Q: The target is the CBM20 domain of Aspergillus oryzae glucoamylase: CQVPTTVSVTFAVKATTVYGESIKIVGSISQLGSWNPSSATALNADSYTTDNPLWTGTINLPAGQSFEYKFIRVQNGAVTWESDPNRKYTVPSTCGVKSAVQSDVWR

The starting design is a 93-residue minibinder: SRRLKAALTDQDVEILESFINAQENGEPLSGSSIGQVIYIFQQLANVDSSIDVSELVRLQEEDFKVERLNRALRRFYRRYKYVLREIVRLYKQ

Structure prediction before any mutation:
Amino acid sequence: CQVPTTVSVTFAVKATTVYGESIKIVGSISQLGSWNPSSATALNADSYTTDNPLWTGTINLPAGQSFEYKFIRVQNGAVTWESDPNRKYTVPSTCGVKSAVQSDVWR
Amino acid sequence: SRRLKAALTDQDVEILESFINAQENGEPLSGSSIGQVIYIFQQLANVDSSIDVSELVRLQEEDFKVERLNRALRRFYRRYKYVLREIVRLYKQ
Repeated sequence: CQVPTTVSVTFAVKATTVYGESIKIVGSISQLGSWNPSSATALNADSYTTDNPLWTGTINLPAGQSFEYKFIRVQNGAVTWESDPNRKYTVPSTCGVKSAVQSDVWR
Repeated sequence: SRRLKAALTDQDVEILESFINAQENGEPLSGSSIGQVIYIFQQLANVDSSIDVSELVRLQEEDFKVERLNRALRRFYRRYKYVLREIVRLYKQ
């Protein structure tokens, strides 16, 4: 049984937004923009409802990689950062595990 | 300075104030704080061409080295200290 070199990680965050706002994920690694909002990964609202304001996005990341991240809310170039502290995640490095989900609530 | 203040959100001003305090106390910023404040400085440079953020942006894009970026931020603060402090002062009126 082989540990995959990369894992398909789905980030899911509940964040109520209004028209014109979007949610991105930004973090300490280059795949998440190295803390630069202009390089952050956009999340989609395909599953968003008023009762379940879900934003999701999937990123392929090296197995076992540890990093910090935050969500940001973007409207017309204005960025609102999630409150401290930074969130932390370590990508699974487990035999046969090719995907993972990290679920959060905007705070 | 009024135009500069108008370019920033309430959260941006809070982040800027925290940056100013860290510089005055000699405290280095974390990676996320560096990202937060550089974005603010880019917004300021968009409305005031005398504010030069090119060194900060270049260093952020090359290899995100916290120590190098903190040194560059200290240089940036020394250059623009009075402009940055005035923005926070006007916000708090």

How does it sit on the target?

A: Binder Q11, on helix 2, lies against target T80 and W81 and hydrogen-bonds to the W81 backbone. On helix 3, S32 meets target W35 and hydrogen-bonds to N86, Q36 rests on target W81, and Y39 covers target P37 and V79 while hydrogen-bonding to the G77 backbone. Binder Q60, on helix 4, meets target N36, and loop residue F64 lies against target S34 and W35. All structures and binding effects here are computed estimates, untested by experiment.

Q: Will the target be bound less tightly after the binder edits S18R, L59Q and V88I?

A: No, more tightly, by prediction. These positions, on helices 2, 4 and 5, have no steady target contact before or after, so the contacts don't explain the gain. This variant becomes the incumbent, the design on which further edits are made.

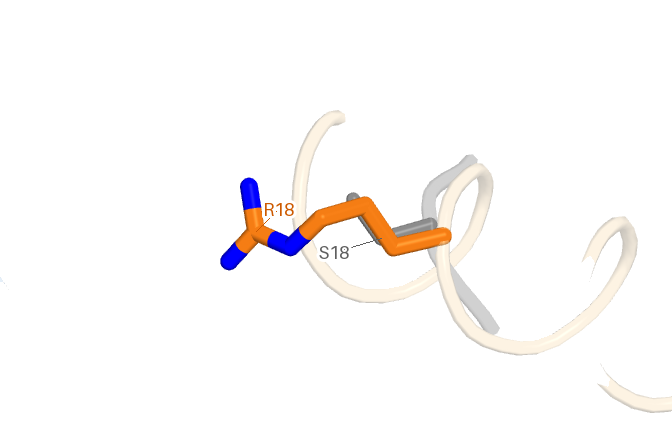
Binder edit S18R, with the old side chain gray and the new one orange; target residues, otherwise blue, are too distant to be drawn. Here and below, any dashes link polar atoms that lie close in one sampled model; the description keeps to bonds found in a majority of the models.

Q: What would you expect V13F, S33K and E86D to do to binding?

A: Probably strengthen it slightly. On helix 3, K33 forms a salt bridge with target D84, where serine had no lasting contact. Positions 13 and 86 stay off the interface. The charge pair may explain the gain, though it isn't tested alone. All three edits carry forward.

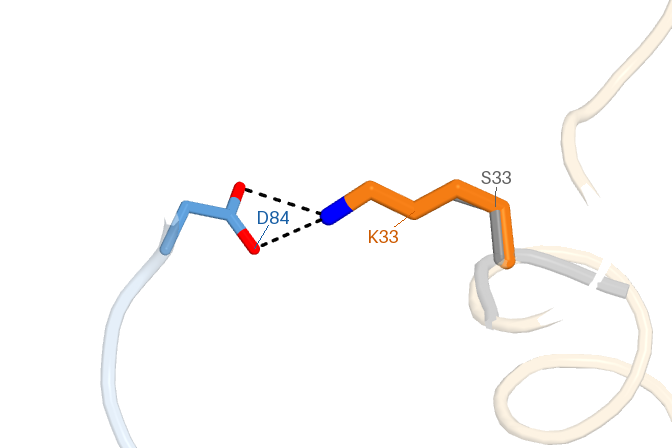
Binder edit S33K with target D84.

Q: Are I51F, L69M and D86R likely to harm binding?

A: No, they are likely neutral. Binder position 51, in a loop, and positions 69 and 86, on helix 5, engage the target in neither form. Binder Q60 gains a hydrogen bond to the target S34 backbone without evident benefit. The incumbent stays.

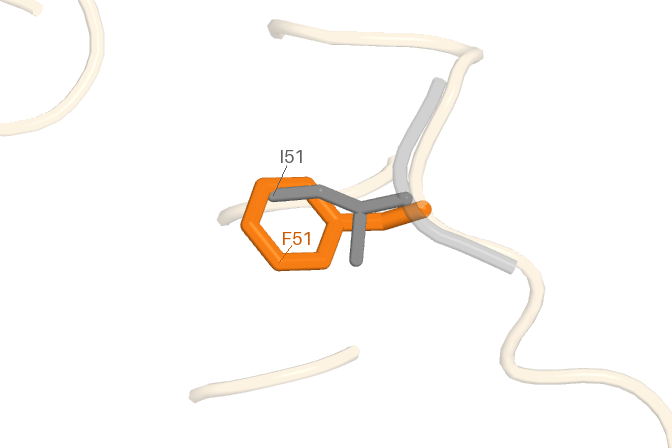
Binder edit I51F, with no target residue near enough to draw.

Q: Do R2L, Q11N and Y39N leave binding unchanged?

A: No, predicted binding falls sharply, and the variant is dropped. It has no reliable placement, so its contacts are unknown. Binder R2 had no steady contact, but Q11 and Y39 both combined packing with a backbone hydrogen bond. Asparagine may be too short for either role.

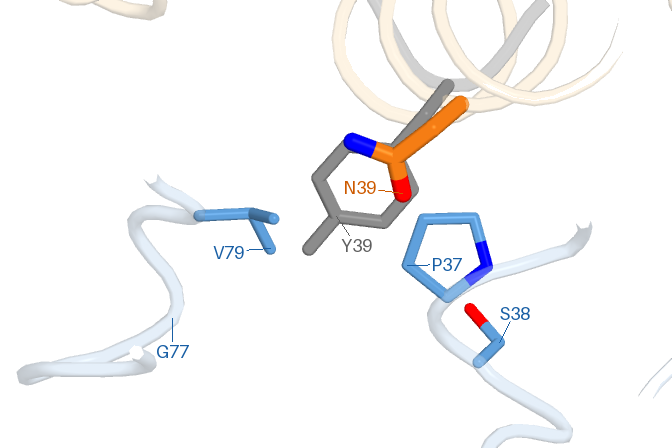
Binder edit Y39N with target P37, S38, G77 and V79.

Q: Does the D12I, Y39Q and Q60T variant bind less or more avidly than the incumbent?

A: Far less avidly, by prediction, and its pose is uncertain. In the incumbent, D12 only grazes target V79, while Q60 rests against N36. Losing the Y39 ring from target P37 and V79 is a plausible cause, but the other edits may contribute. None is kept.

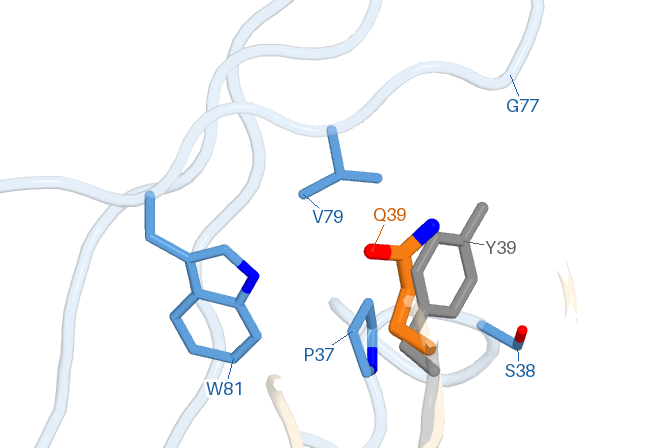
Binder edit Y39Q with target P37, G77, V79 and W81.

Q: Will the target be bound less tightly after Q11F, S32Y and Y39M?

A: Yes, far less tightly in the prediction, so the incumbent stands. The original side chains each hydrogen-bond to the target, at W81, N86 and G77 respectively. Phenylalanine and methionine cannot replace such bonds, and tyrosine may be too bulky beside target W35. Without a trustworthy pose, this remains inference.

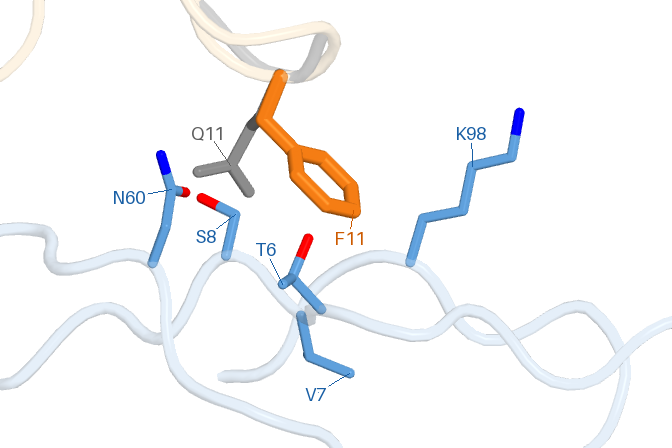
Binder edit Q11F, with the old binder laid onto the new pose, near target T6, V7, S8, N60 and K98.

Q: What would you expect from Q42K and F64Q?

A: Probably slightly stronger binding. On helix 3, K42 hydrogen-bonds to target S38, where glutamine had no steady partner. Q64 gives up phenylalanine's packing against target S34 and W35, while binder Q60 and D63 gain hydrogen bonds to N36 and S34. Polar partners seem to suit this target loop, though neither edit can be credited alone. This variant is the new incumbent.

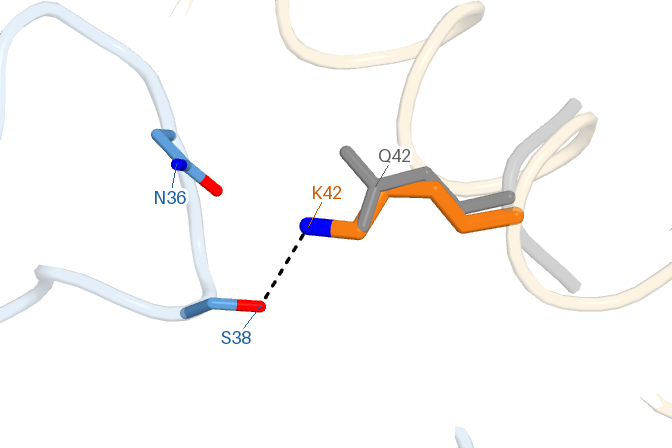
Binder edit Q42K with target N36 and S38.

Q: Are D10P, R18E and D63N likely to be harmful?

A: No, likely neutral. Binder position 10 stays out of contact, and N63 keeps the loop's hydrogen bond to target S34, which apparently needs no charge. In the current incumbent, R18 forms a salt bridge with target D84. E18 loses it, suggesting that it is dispensable. The edits are not kept.

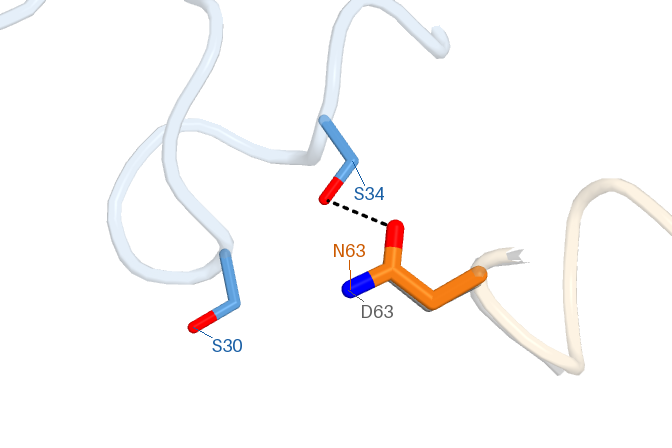
Binder edit D63N with target S30 and S34.

Q: Do K33R and Y39S leave binding unchanged?

A: No, predicted binding goes down, and both are discarded. R33, like lysine, pairs with target D84 near the like-charged K70. S39, however, only brushes target P37 and V79 and loses the G77 bond. Binder Q11 also loses its packing against T80, and Q60 its bond to N36. The missing ring seems the likelier cause.

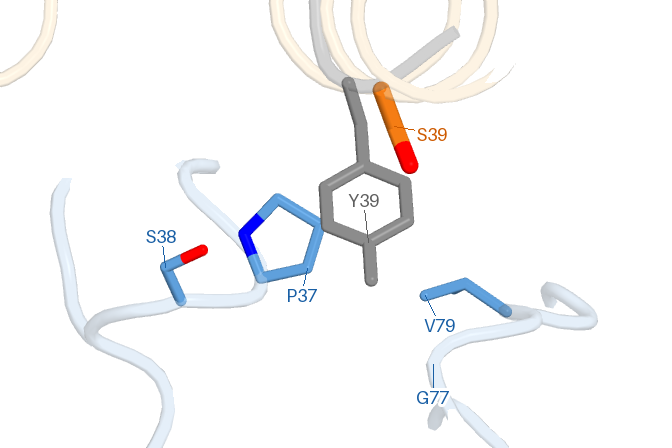
Binder edit Y39S with target P37, S38, G77 and V79.

Q: Does the G31F, K33R and G35A variant bind less or more avidly?

A: Far less avidly, as modelled. Both helix 3 glycines lightly touch target W35, and G35 also skims P37 and W81. F31 now presses against target S34 and W35, A35 meets W35, and R33 keeps the D84 bridge. Yet binder K42, Q60 and D63 all lose their hydrogen bonds, so the added bulk may displace the target loop. The incumbent stays.

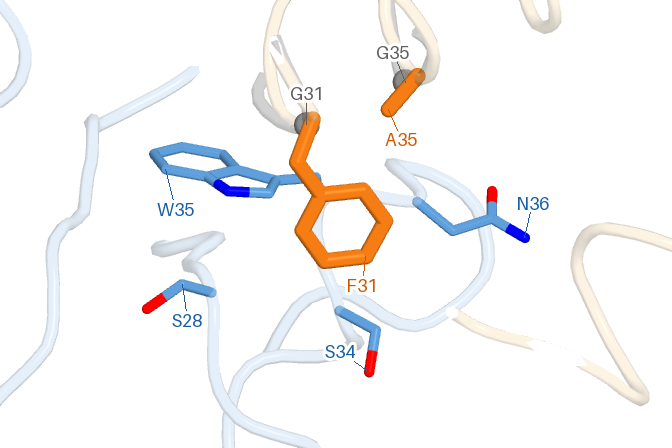
Binder edits G31F and G35A with target S28, S34, W35 and N36.

Q: Will the target be bound less tightly after R2L, K65R and E67K?

A: No, about equally tightly, by prediction. These positions, in helix 1, a loop and helix 5, remain off the interface. Binder Q64 gains a hydrogen bond to target S34 while Q60 and D63 lose theirs, so this polar edge appears adaptable. Nothing carries forward.

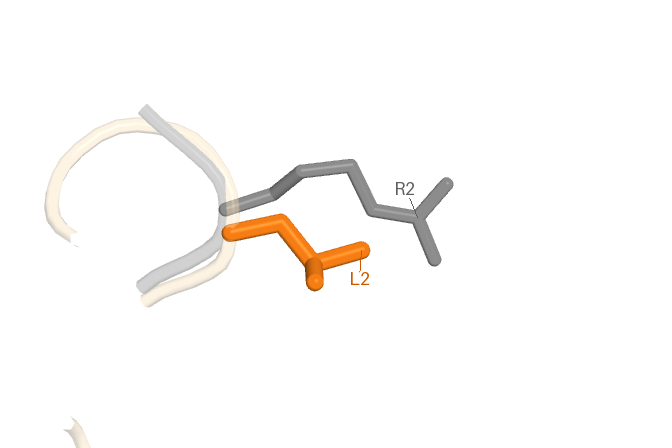
Binder edit R2L, with no target residue within drawing range.

Q: What would you expect Q43K and N46E to do, if anything?

A: Probably nothing. On helix 3, Q43 grazes target G77, and lysine adds only a faint touch of A78. Binder position 46 finds no steady partner either way. The incumbent is retained.

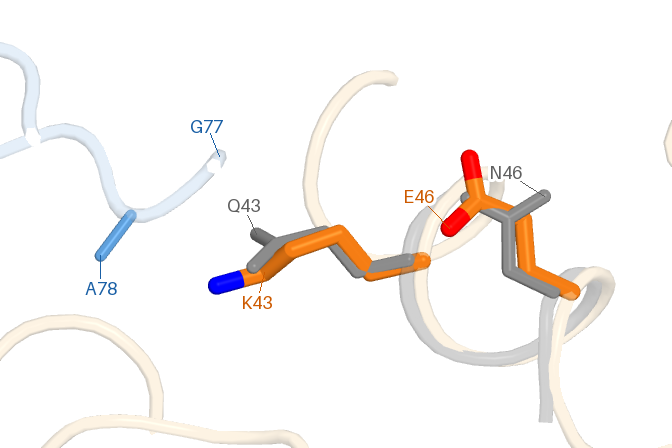
Binder edits Q43K and N46E with target G77 and A78.

Q: Are G31P, Y39F and Q43K likely to harm binding?

A: No, likely neutral. F39 still covers target P37 and V79 without the G77 bond, suggesting that the ring matters more than the hydroxyl. P31 and K43 keep the light contacts with target W35 and G77. Binder K42 and D63 lose their hydrogen bonds at no evident net cost. The incumbent remains.

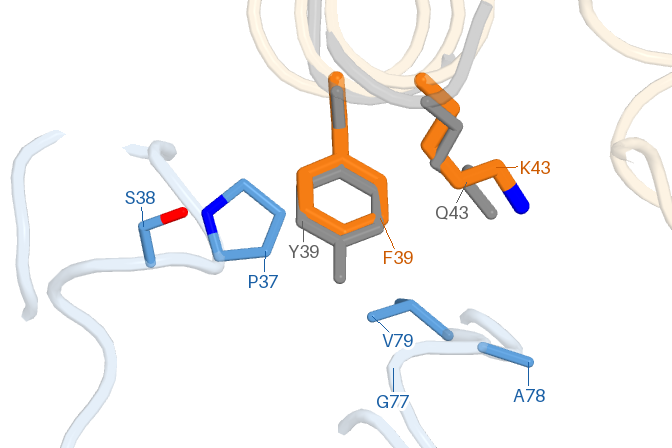
Binder edits Y39F and Q43K with target P37, G77, A78 and V79.

Q: Do K33H and Q60H leave binding unchanged?

A: Yes, predicted binding is about the same, and neither is adopted. H33 loses the bridge to target D84 but also removes a positive charge near target K70, and these effects may offset each other. H60 still rests on target N36, with its hydrogen bond moved to the S34 backbone.

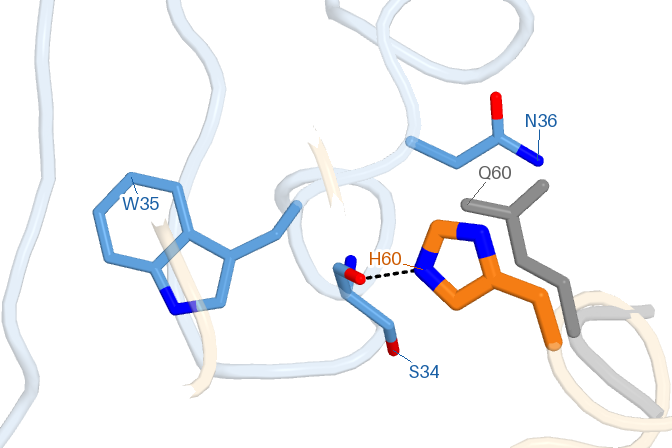
Binder edit Q60H with target S34, W35 and N36.

Q: Does the Q36I and K42E variant bind less or more avidly?

A: The prediction is far less avidly, with no dependable pose, so it is dropped. Branched isoleucine may fit target W81 less well than flexible glutamine does. Glutamate reverses the charge at binder position 42 and cannot donate lysine's hydrogen bond to target S38. Either or both could be responsible.

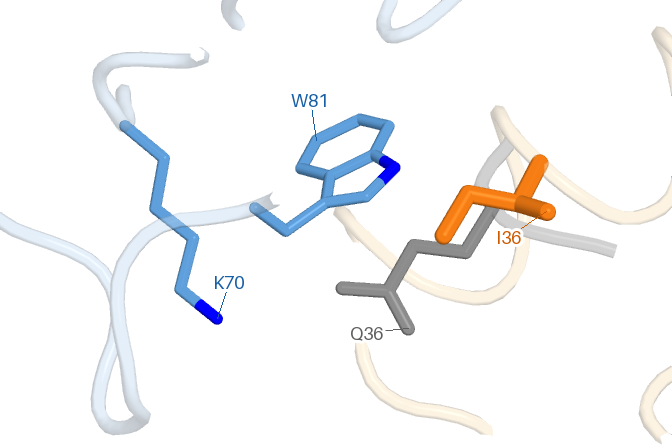
Binder edit Q36I with target K70 and W81.

Q: Will the target be bound less tightly after D10E, I38T and K42Q?

A: No, expect it to be bound about equally tightly. Binder positions 10 and 38 have no lasting contact in either form. Q42 loses the hydrogen bond and just skims target N36 and S38, so that bond seems optional. The incumbent stays.

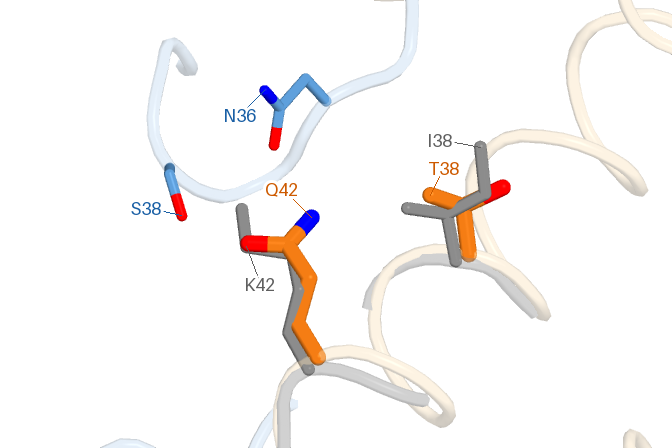
Binder edits K42Q and I38T with target N36 and S38.

Q: Which design is best overall?

A: The incumbent carrying V13F, S18R, S33K, Q42K, L59Q, F64Q, E86D and V88I. It has a confidently modelled interface and is predicted to bind far better than the start: SRRLKAALTDQDFEILERFINAQENGEPLSGSKIGQVIYIFKQLANVDSSIDVSELVRQQEEDQKVERLNRALRRFYRRYKYVLRDIIRLYKQ

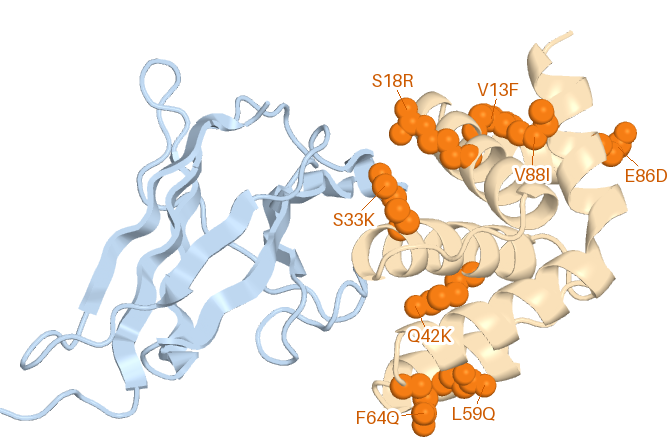
The final complex, with the target pale blue, the binder pale orange and side chains that differ from the start as orange spheres.

Q: What does this target want from a binder?

A: The predictions favor an aromatic ring, tyrosine or phenylalanine, at binder position 39, over target P37 and V79. They also favor keeping binder Q11 and Q36 against target W81, and a small polar S32 by W35 and N86, although these positions change only alongside others. Near target W35, compact binder residues fare best: glycine or proline at 31 and glycine at 35.

Around that core, the favored design places R18 and K33 by target D84, and polar K42, Q60 and D63 along target S38, N36 and S34. Each of these salt bridges and hydrogen bonds is lost in some variant without a clear predicted cost.

The predictions argue against nonaromatic residues at binder position 39, added bulk at 31 and 35 together, and isoleucine at 36 combined with glutamate at 42.